Mutating a minibinder against Idiomarina molybdenum cofactor guanylyltransferase

The surface this minibinder covered on the molybdenum cofactor guanylyltransferase of Idiomarina centred on a helix bearing aspartates, a valine, a tyrosine and an arginine, with loops on either side. All structures and binding outcomes here were computed, and none came from an assay.

Target sequence: MSGEIPFSGLLLAGGRSRRMGTDKALLPVGETPLLDIMVDKMYRAGCDDVVVSRNESGYTQDIITDKGPLSGLHAGLPECQHSRVLVVPVDMPGLTVEAMRTLASASGSAYFEDCALPCALKRTTDLKDYIEHQLRSDNGRLSVYALLKYTRATALPRVDERTLYNTNTPEQWSTFWRSEETYHEGK

Starting binder, 66 residues: MSPKERIIALLRERDARSPHPPSPEHMALLAVQRDDRELVARFLIIFERDGERELYDRLKAFYDTL

The predicted pose of the binder on its target:
Amino acid sequence: MSGEIPFSGLLLAGGRSRRMGTDKALLPVGETPLLDIMVDKMYRAGCDDVVVSRNESGYTQDIITDKGPLSGLHAGLPECQHSRVLVVPVDMPGLTVEAMRTLASASGSAYFEDCALPCALKRTTDLKDYIEHQLRSDNGRLSVYALLKYTRATALPRVDERTLYNTNTPEQWSTFWRSEETYHEGK
Amino acid sequence: MSPKERIIALLRERDARSPHPPSPEHMALLAVQRDDRELVARFLIIFERDGERELYDRLKAFYDTL
């Protein structure tokens, strides 16, 4: 079957971005906040809607709080229009539209080998129940990797390391953007 | 007013009413400002699906100039 199945986006922009001393979702790239850059890419990749998970007024906020990315998935997945959902972390400014399309076009749940986010998920009652169980359990498995294993997600071949680079610290942010300037200027 | 100016005005008006950024209207506004044919086409599909007739008609008029 040709694979133009509609999908939603869920941007994980929550919680624990404070290691950079500022809210990294709002860090500018030129005049544009990182949040807007990532949402732009998600629409360009083919998302029909983009839900932003973030514990600020006006966004989809965690229902069961302080449980990492699973909290964002729990609150955000029900707000998506479609059951096929591309899940993107905000702290990955090198993530390409092509990498997003690769995940979204997979036949089931998918992620890049050794990198649990970004991923594509199918929202089902079974997945909803799994997430709630982990969040409410004293010993719940809170990693996205455990969720991907549960769904038997396909590990796709890794993409370029620049694509999957996390910018979790001011040093990583500086390093990423210095390498982007050199890369684009050298081309 | 040009088609581009007309759709920018409408998108700004609708974005100002949105509960949180970035709204679809905000993202469409950025696409229009850049003359981004590909992304504008995405928002034509989205606004048509959502029954946003005025947004669709004005965005289509702009799209046809690209």
């Amino acid at each position: 079957m040709s694979g133009e199945i509609p999908f939603s986006g869920l941007l994980l922009a929550g919680g624990r971005s404070r290691r950079m001393g500022t809210d990294k979702a709002l860090l500018p790239v030129g005049e544009t906040p990182l949040l807007d850059i990532m949402v732009d890419k998600m629409y360009r990749a083919g998302c029909d809607d983009v839900v932003v998970s973030r514990n600020e007024s006006g966004y989809t906020q965690d229902i069961i709080t302080d449980k990492g990315p699973l909290s964002g998935l729990h609150a955000g997945l029900p707000e998506c229009q479609h059951s096929r959902v591309l899940v993107v972390p905000v702290d990955m400014p090198g993530l390409t539209v092509e990498a997003m399309r690769t995940l979204a076009s997979a036949s089931g749940s998918a992620y890049f080998e050794d990198c649990a986010l970004p991923c594509a998920l199918k929202r089902t009652t079974d997945l909803k129940d799994y997430i709630e169980h982990q969040l409410r359990s004293d010993n719940g498995r809170l990693s996205v990797y455990a969720l991907l294993k549960y769904t038997r997600a396909t590990a796709l071949p890794r993409v370029d390391e620049r694509t999957l680079y996390n910018t979790n610290t001011p040093e990583q942010w500086s390093t990423f953007w210095r390498s982007e300037e050199t890369y684009h200027e050298g081309k | 007013m040009s088609p581009k100016e007309r759709i920018i005005a409408l998108l700004r008006e609708r974005d100002a009413r949105s509960p949180h950024p970035p709204s679809p209207e905000h993202m469409a506004l950025l696409a229009v400002q850049r003359d981004d044919r590909e992304l504008v086409a995405r928002f034509l599909i989205i606004f048509e699906r959502d029954g946003e007739r005025e947004l669709y008609d004005r965005l289509k008029a702009f799209y046809d100039t690209l």

The binder's second and third helices lay against the target helix around Asp36 to Arg44, while a binder loop reached target Gly58 and Tyr59. Each mutant was made from the current lead, initially the starting design, and compared with it. Mutations were carried forward only when a mutant became the lead.

1. Binder Met27 went to Ile and Arg42 to Trp. Met27, in helix 2, had rested against target Asp36, Val39, Asp40 and Tyr43. Arg42, in helix 3, had paired with target Asp48 and hydrogen-bonded to the backbone of Tyr43, Gly46 and Cys47. The pair was predicted to diminish binding sharply, leaving no reliable bound arrangement. Tryptophan cannot reproduce arginine's polar network, though either mutation could have been responsible.

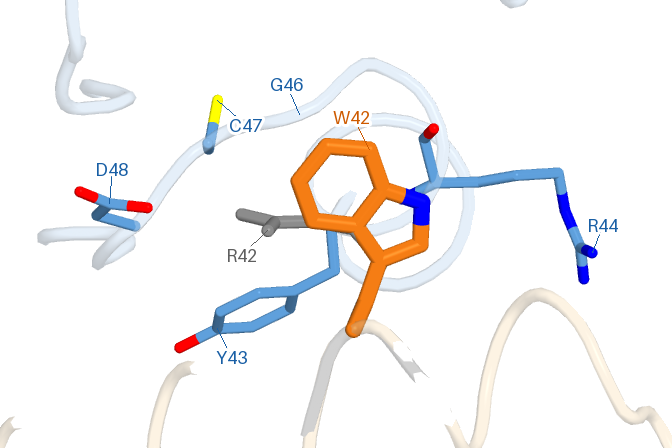
Arg42 to Trp is overlaid on the earlier pose, with the old side chain gray, the new one orange, and target Tyr43, Gly46, Cys47 and Asp48 blue. Only one of the repeated predictions is pictured each time, with dashes for its possible hydrogen bonds; a bond that most other predictions lack is treated as absent in the text.

2. In helix 3, Leu39 and Ile46 both became Tyr. Each had touched target Tyr43, and the leucine also met target Arg44. Predicted binding diminished greatly, and the binder could not be placed with confidence. The larger rings may have crowded the target tyrosine.

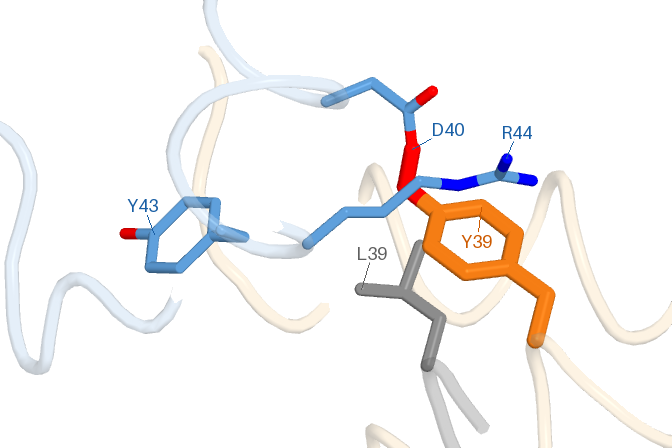
Leu39 to Tyr is shown with target Asp40, Tyr43 and Arg44.

3. This mutant combined binder Asp36 to Asn, Arg42 to Gly and Phe43 to Leu. The loop aspartate had paired with target Arg44, the arginine with target Asp48, and the helix 3 phenylalanine had leaned on target Tyr43. Together they were predicted to diminish binding severely. No dependable complex emerged, perhaps because charge pairing and aromatic packing were removed at once.

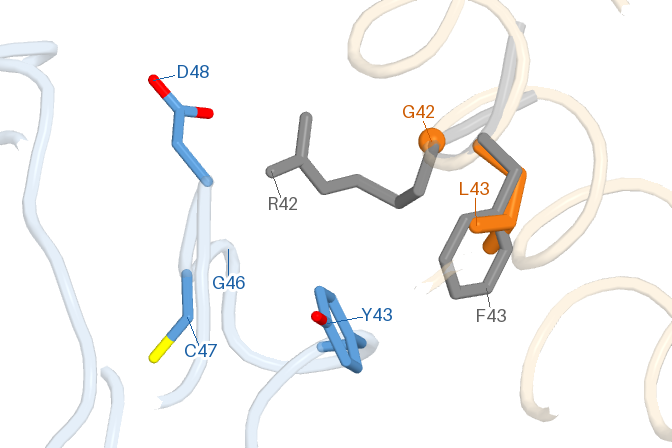
Arg42 to Gly and Phe43 to Leu are overlaid on the earlier pose beside target Tyr43 and Asp48.

4. Pro21 went to Arg and Pro24 to Ala. Pro21, in the loop, had lain against target Tyr59 and hydrogen-bonded to it through its own backbone, while Pro24, in helix 2, grazed target Tyr43. The mutant was predicted to boost binding and became the current lead. Arg21 hydrogen-bonded to the target backbone at Ser57 and Gly58 and lay along Gly58 and Tyr59, although binder His20 lost its hold on Gly58. Proline lacks a backbone NH, so replacing it plausibly allowed the new backbone pairing.

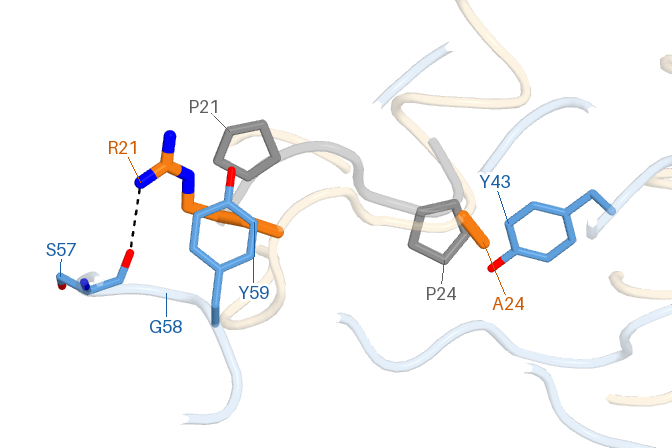
Pro21 to Arg and Pro24 to Ala appear with target Tyr43, Ser57, Gly58 and Tyr59.

5. Leu30, in helix 2 against target Asp36, became Trp, and Glu38, in helix 3 and paired with target Arg44 and Arg101, became Ser. Predicted binding was essentially unchanged, so neither was kept. Trp30 spread across target Thr32, Asp36, Ile37 and Asp40, while Ser38 only brushed Arg44. Extra packing may have offset the lost salt bridges.

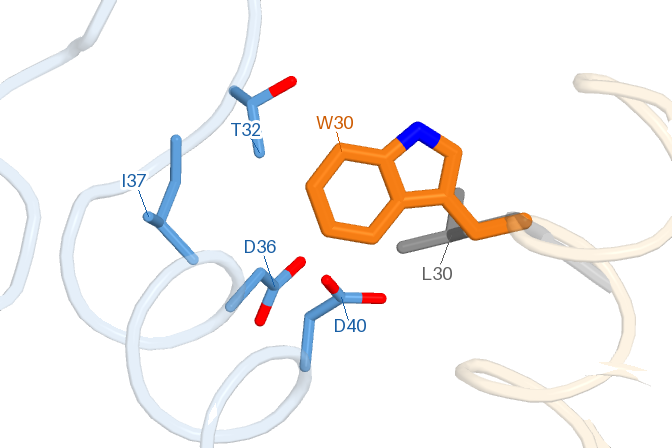
Leu30 to Trp is shown with target Thr32, Asp36, Ile37 and Asp40.

6. Leu30, still against target Asp36, went to Arg, and Thr65, in helix 4 without lasting target contact, went to Ser. These mutations were predicted to boost binding, and both entered the current lead. Arg30 kept the packing and added a salt bridge to target Asp40. That charge match was the likelier cause, since Ser65 stayed out of the interface.

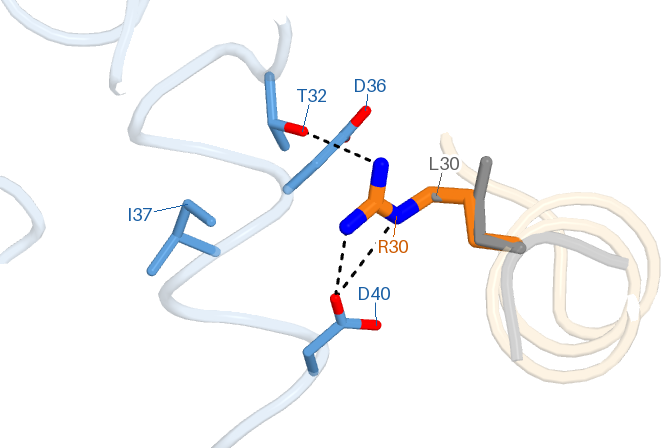
Leu30 to Arg is shown with target Thr32, Asp36, Ile37 and Asp40.

7. Arg21, which had held the target loop from Ser57 to Tyr59, became Val, and Ala24, skimming target Tyr43, became Tyr. Modelled binding diminished steeply. Val21 kept the backbone pairing but lost the bond to target Ser57, Tyr24 gained nothing, and binder Pro22 came off target Val39 and Val52. The loop may have been seated less well.

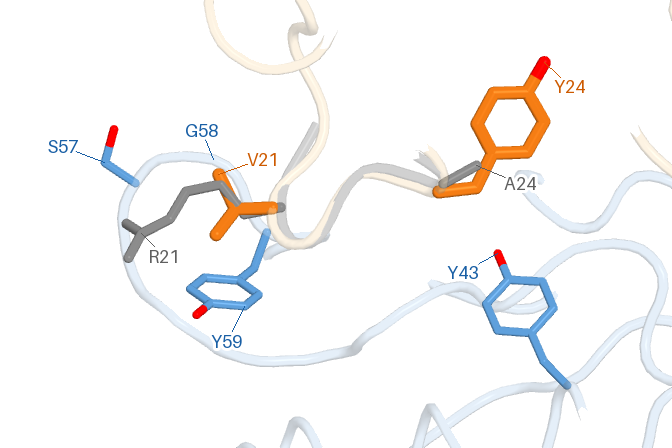
Arg21 to Val and Ala24 to Tyr appear with target Tyr43, Ser57, Gly58 and Tyr59.

8. His20 went to Pro, Met27 to Tyr and Leu29 to Ala. His20 had lightly touched target Gly58, Met27 had covered the target helix, and Leu29 had no stable partner. The combination was predicted to diminish binding heavily. With no trustworthy complex, contacts could not show which mutation mattered.

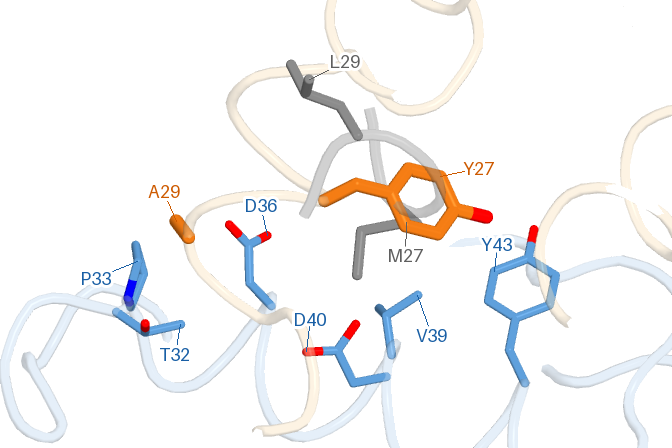
Met27 to Tyr and Leu29 to Ala are overlaid on the earlier pose near target Asp36, Val39, Asp40 and Tyr43.

9. Arg30, paired with target Asp40, became Pro, and Leu39, nestled among target Asp40, Tyr43 and Arg44, became Asn. Computed binding diminished drastically, and the binder's placement was uncertain. Proline probably disturbed helix 2, and asparagine would replace a hydrophobic contact poorly.

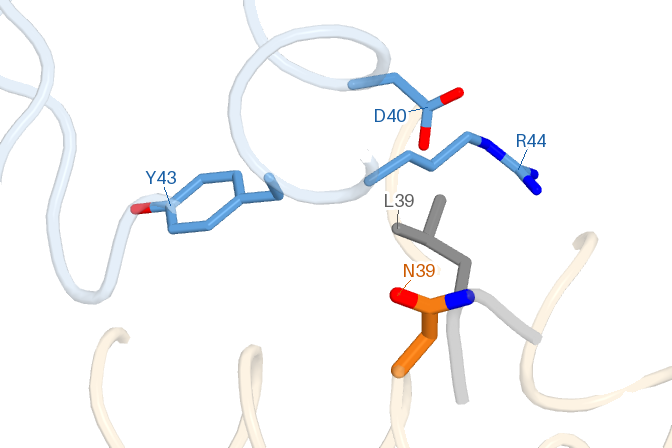
Leu39 to Asn is shown with target Asp40, Tyr43 and Arg44.

10. Met27 went to Glu and Glu38 to Gly. The methionine had sat against target Asp36, Val39, Asp40 and Tyr43, and the glutamate had bridged to target Arg44 and Arg101. This was predicted to diminish binding greatly. Glu27 still reached the valine and tyrosine but put negative charge beside the aspartates, Gly38 lost steady contact, and binder Arg21 released target Ser57. Repulsion and lost salt bridges probably both contributed.

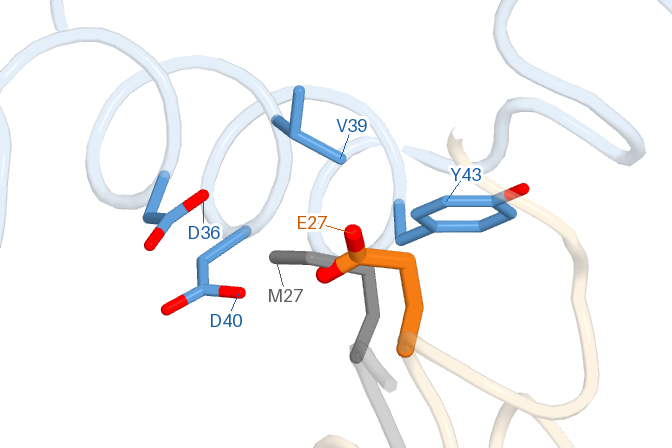
Met27 to Glu is shown with target Asp36, Val39, Asp40 and Tyr43.

11. Arg42 became His and Arg49 became Ala. Both helix 3 arginines had paired with target Asp48 and bonded to nearby backbone, and Arg49 also reached target Gln81. Predicted binding diminished sharply, with no convincing docked structure. The shorter side chains presumably could not hold that target loop.

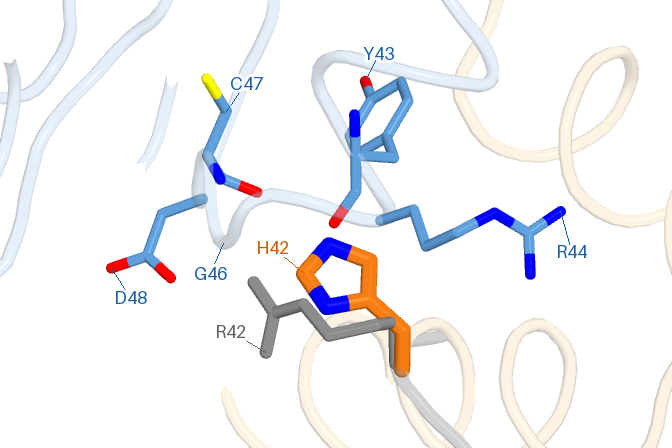
Arg42 to His is overlaid on the earlier pose beside target Tyr43, Gly46, Cys47 and Asp48.

12. Arg34 went to His and Arg42 to Ile. Arg34, in helix 2, had paired with target Asp40 while lying near the like-charged Arg44, and Arg42 had gripped target Asp48 and the adjoining backbone. The mutant was predicted to diminish binding severely and could not be positioned reliably. Every mutant replacing Arg42 had fared this way, suggesting that it mattered, though it was never changed alone.

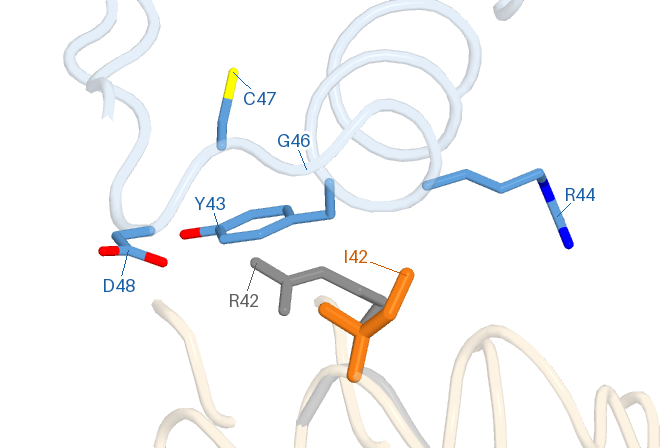
Arg42 to Ile is overlaid on the earlier pose beside target Tyr43, Gly46, Cys47 and Asp48.

13. Pro19, in the loop and just brushing target Gly58, became Tyr, and His26, in helix 2 at the edge of target Asp36, became Glu. Expected binding diminished by a wide margin. Tyr19 remained peripheral, while Glu26 sat close to that aspartate, which suggested repulsion.

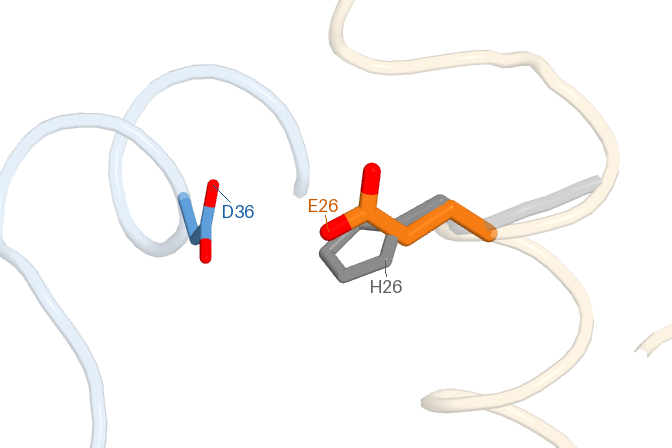
His26 to Glu is shown with target Asp36.

14. Arg21, lying along target Ser57 to Tyr59, went to Glu, and Leu39, against target Asp40, Tyr43 and Arg44, went to Tyr. The pair was predicted to diminish binding strongly, and no credible complex formed. Tyr39 was shared with mutant 2, hinting at a poor fit, although the charge reversal could also have hurt.

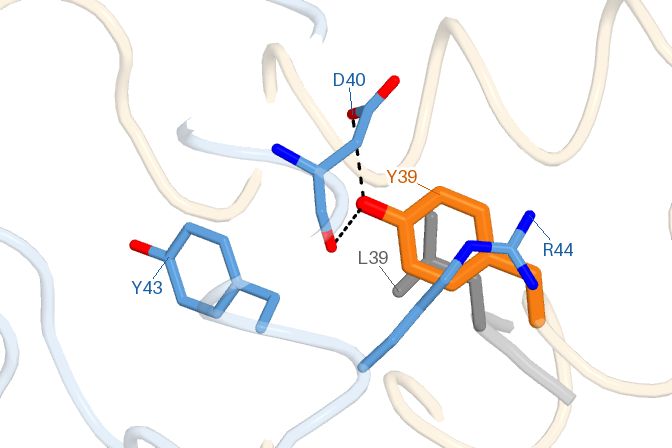
Leu39 to Tyr appears beside target Asp40, Tyr43 and Arg44.

15. His26 went to Arg, Met27 to Tyr and Asp50 to Lys. His26 had grazed target Asp36, Met27 had covered the target helix, and Asp50, in helix 3, had no lasting contact. The mutant was predicted to boost binding and became the current lead. Tyr27 hydrogen-bonded to target Asp36 while resting on Val39 and Tyr43, whereas Arg26 and Lys50 only skimmed target Tyr59 and Gln81, respectively. Binder His20 gained backbone pairing with target Tyr59, and Arg21 traded its loop packing and Ser57 bond for a salt bridge to target Glu79. Tyrosine's ring and hydroxyl seemed suited to this partly hydrophobic, partly acidic patch. However, mutant 8 also carried Tyr27, so the accompanying mutations evidently mattered.

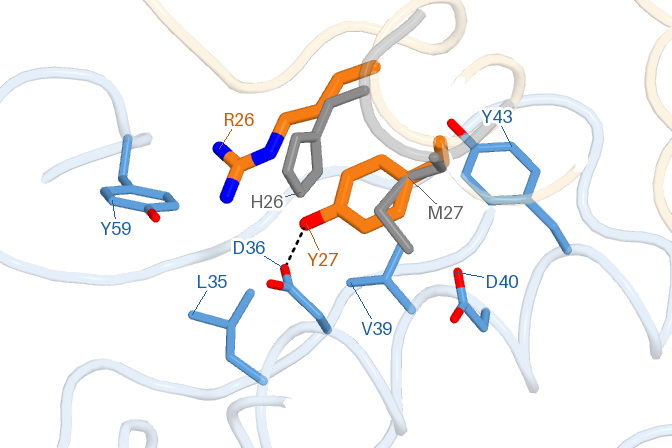
Met27 to Tyr and His26 to Arg appear with target Asp36, Val39, Tyr43 and Tyr59.

16. Pro22, in the loop against target Val52 and Tyr59, became Ala, and Arg49, paired with target Asp48, became Glu. Predicted binding stayed about level, and the current lead was retained. Ala22 kept only the valine contact, and Glu49 faced the aspartate's like charge. Binder His20 lost its backbone pairing, while Arg21 switched from target Glu79 to Glu56 and regained its loop packing, which may have compensated.

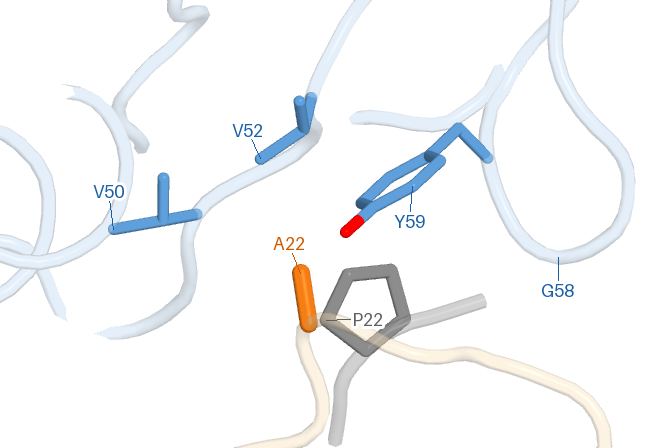
Pro22 to Ala is shown with target Val50, Val52, Gly58 and Tyr59.

17. Leu39 went to Lys and Phe43 to Leu. Both had pressed on target Tyr43, with Leu39 also meeting target Asp40 and Arg44. The mutations were predicted to diminish binding greatly, leaving the binding mode unresolved. A charge and a smaller side chain probably weakened the hydrophobic cluster around the tyrosine.

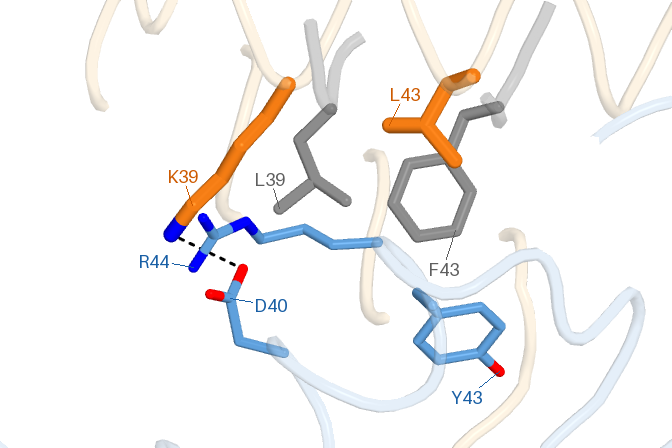
Leu39 to Lys and Phe43 to Leu appear with target Asp40, Tyr43 and Arg44.

18. Arg21, bonded to target Gly58 and Glu79, became Ala, and Phe43, against target Tyr43, became Trp. Modelled binding diminished sharply. Ala21 kept the backbone bond but lost the salt bridge, binder His20 let go of target Tyr59, and Trp43 still met Tyr43. A looser loop was a plausible cause, though the larger ring could have contributed.

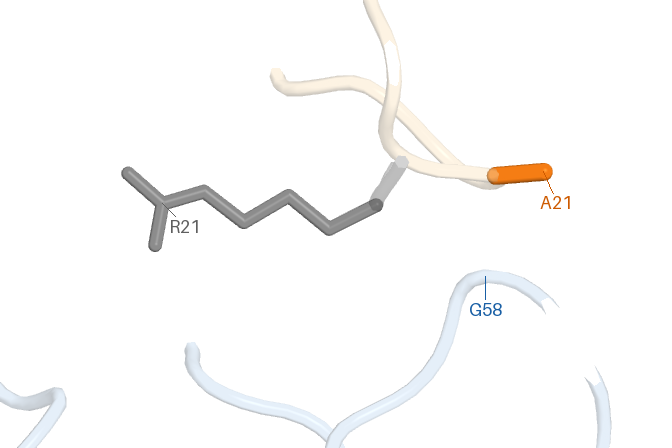
Arg21 to Ala is shown near target Gly58, with the old binder overlaid on the new pose.

The best design was mutant 15, predicted to bind far better than the start. It carried Pro21 to Arg, Pro24 to Ala, His26 to Arg, Met27 to Tyr, Leu30 to Arg, Asp50 to Lys and Thr65 to Ser, and its interface was modelled with confidence.

Final binder: MSPKERIIALLRERDARSPHRPSAERYALRAVQRDDRELVARFLIIFERKGERELYDRLKAFYDSL

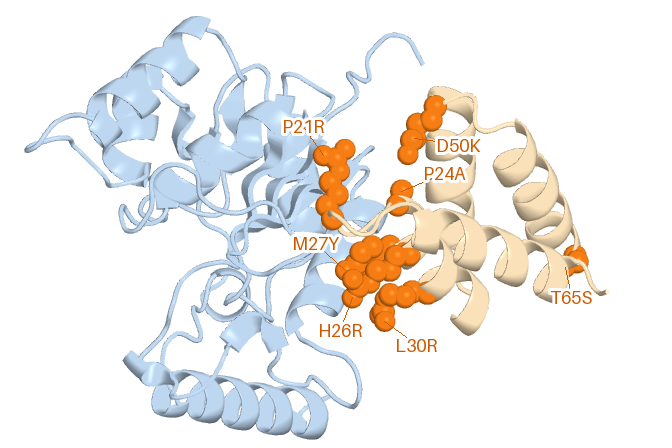
The final complex is shown with the target pale blue, the binder pale orange and the mutated side chains as orange spheres.

For this target, the predictions favored a hydrophobic cluster of binder Leu39, Phe43 and Ile46 around target Tyr43, joined by a side chain at 27 that could pack and, as tyrosine, hydrogen-bond to target Asp36. Around it they favored complementary charges: binder Arg30 and Arg34 facing target Asp40, and binder Asp36 and Glu38 facing target Arg44. At the edges they favored backbone pairing from binder positions 20 and 21 to target Tyr59 and Gly58, with arginine at 21. Arg42 looked worth keeping, although it ended up only resting against target Gly46, while Arg49 appeared more replaceable.

The predictions disfavored acids at binder positions 26 and 27, proline at 30, and polar or bulky replacements for Leu39. Because every mutant combined mutations, these preferences for single positions remained inferences.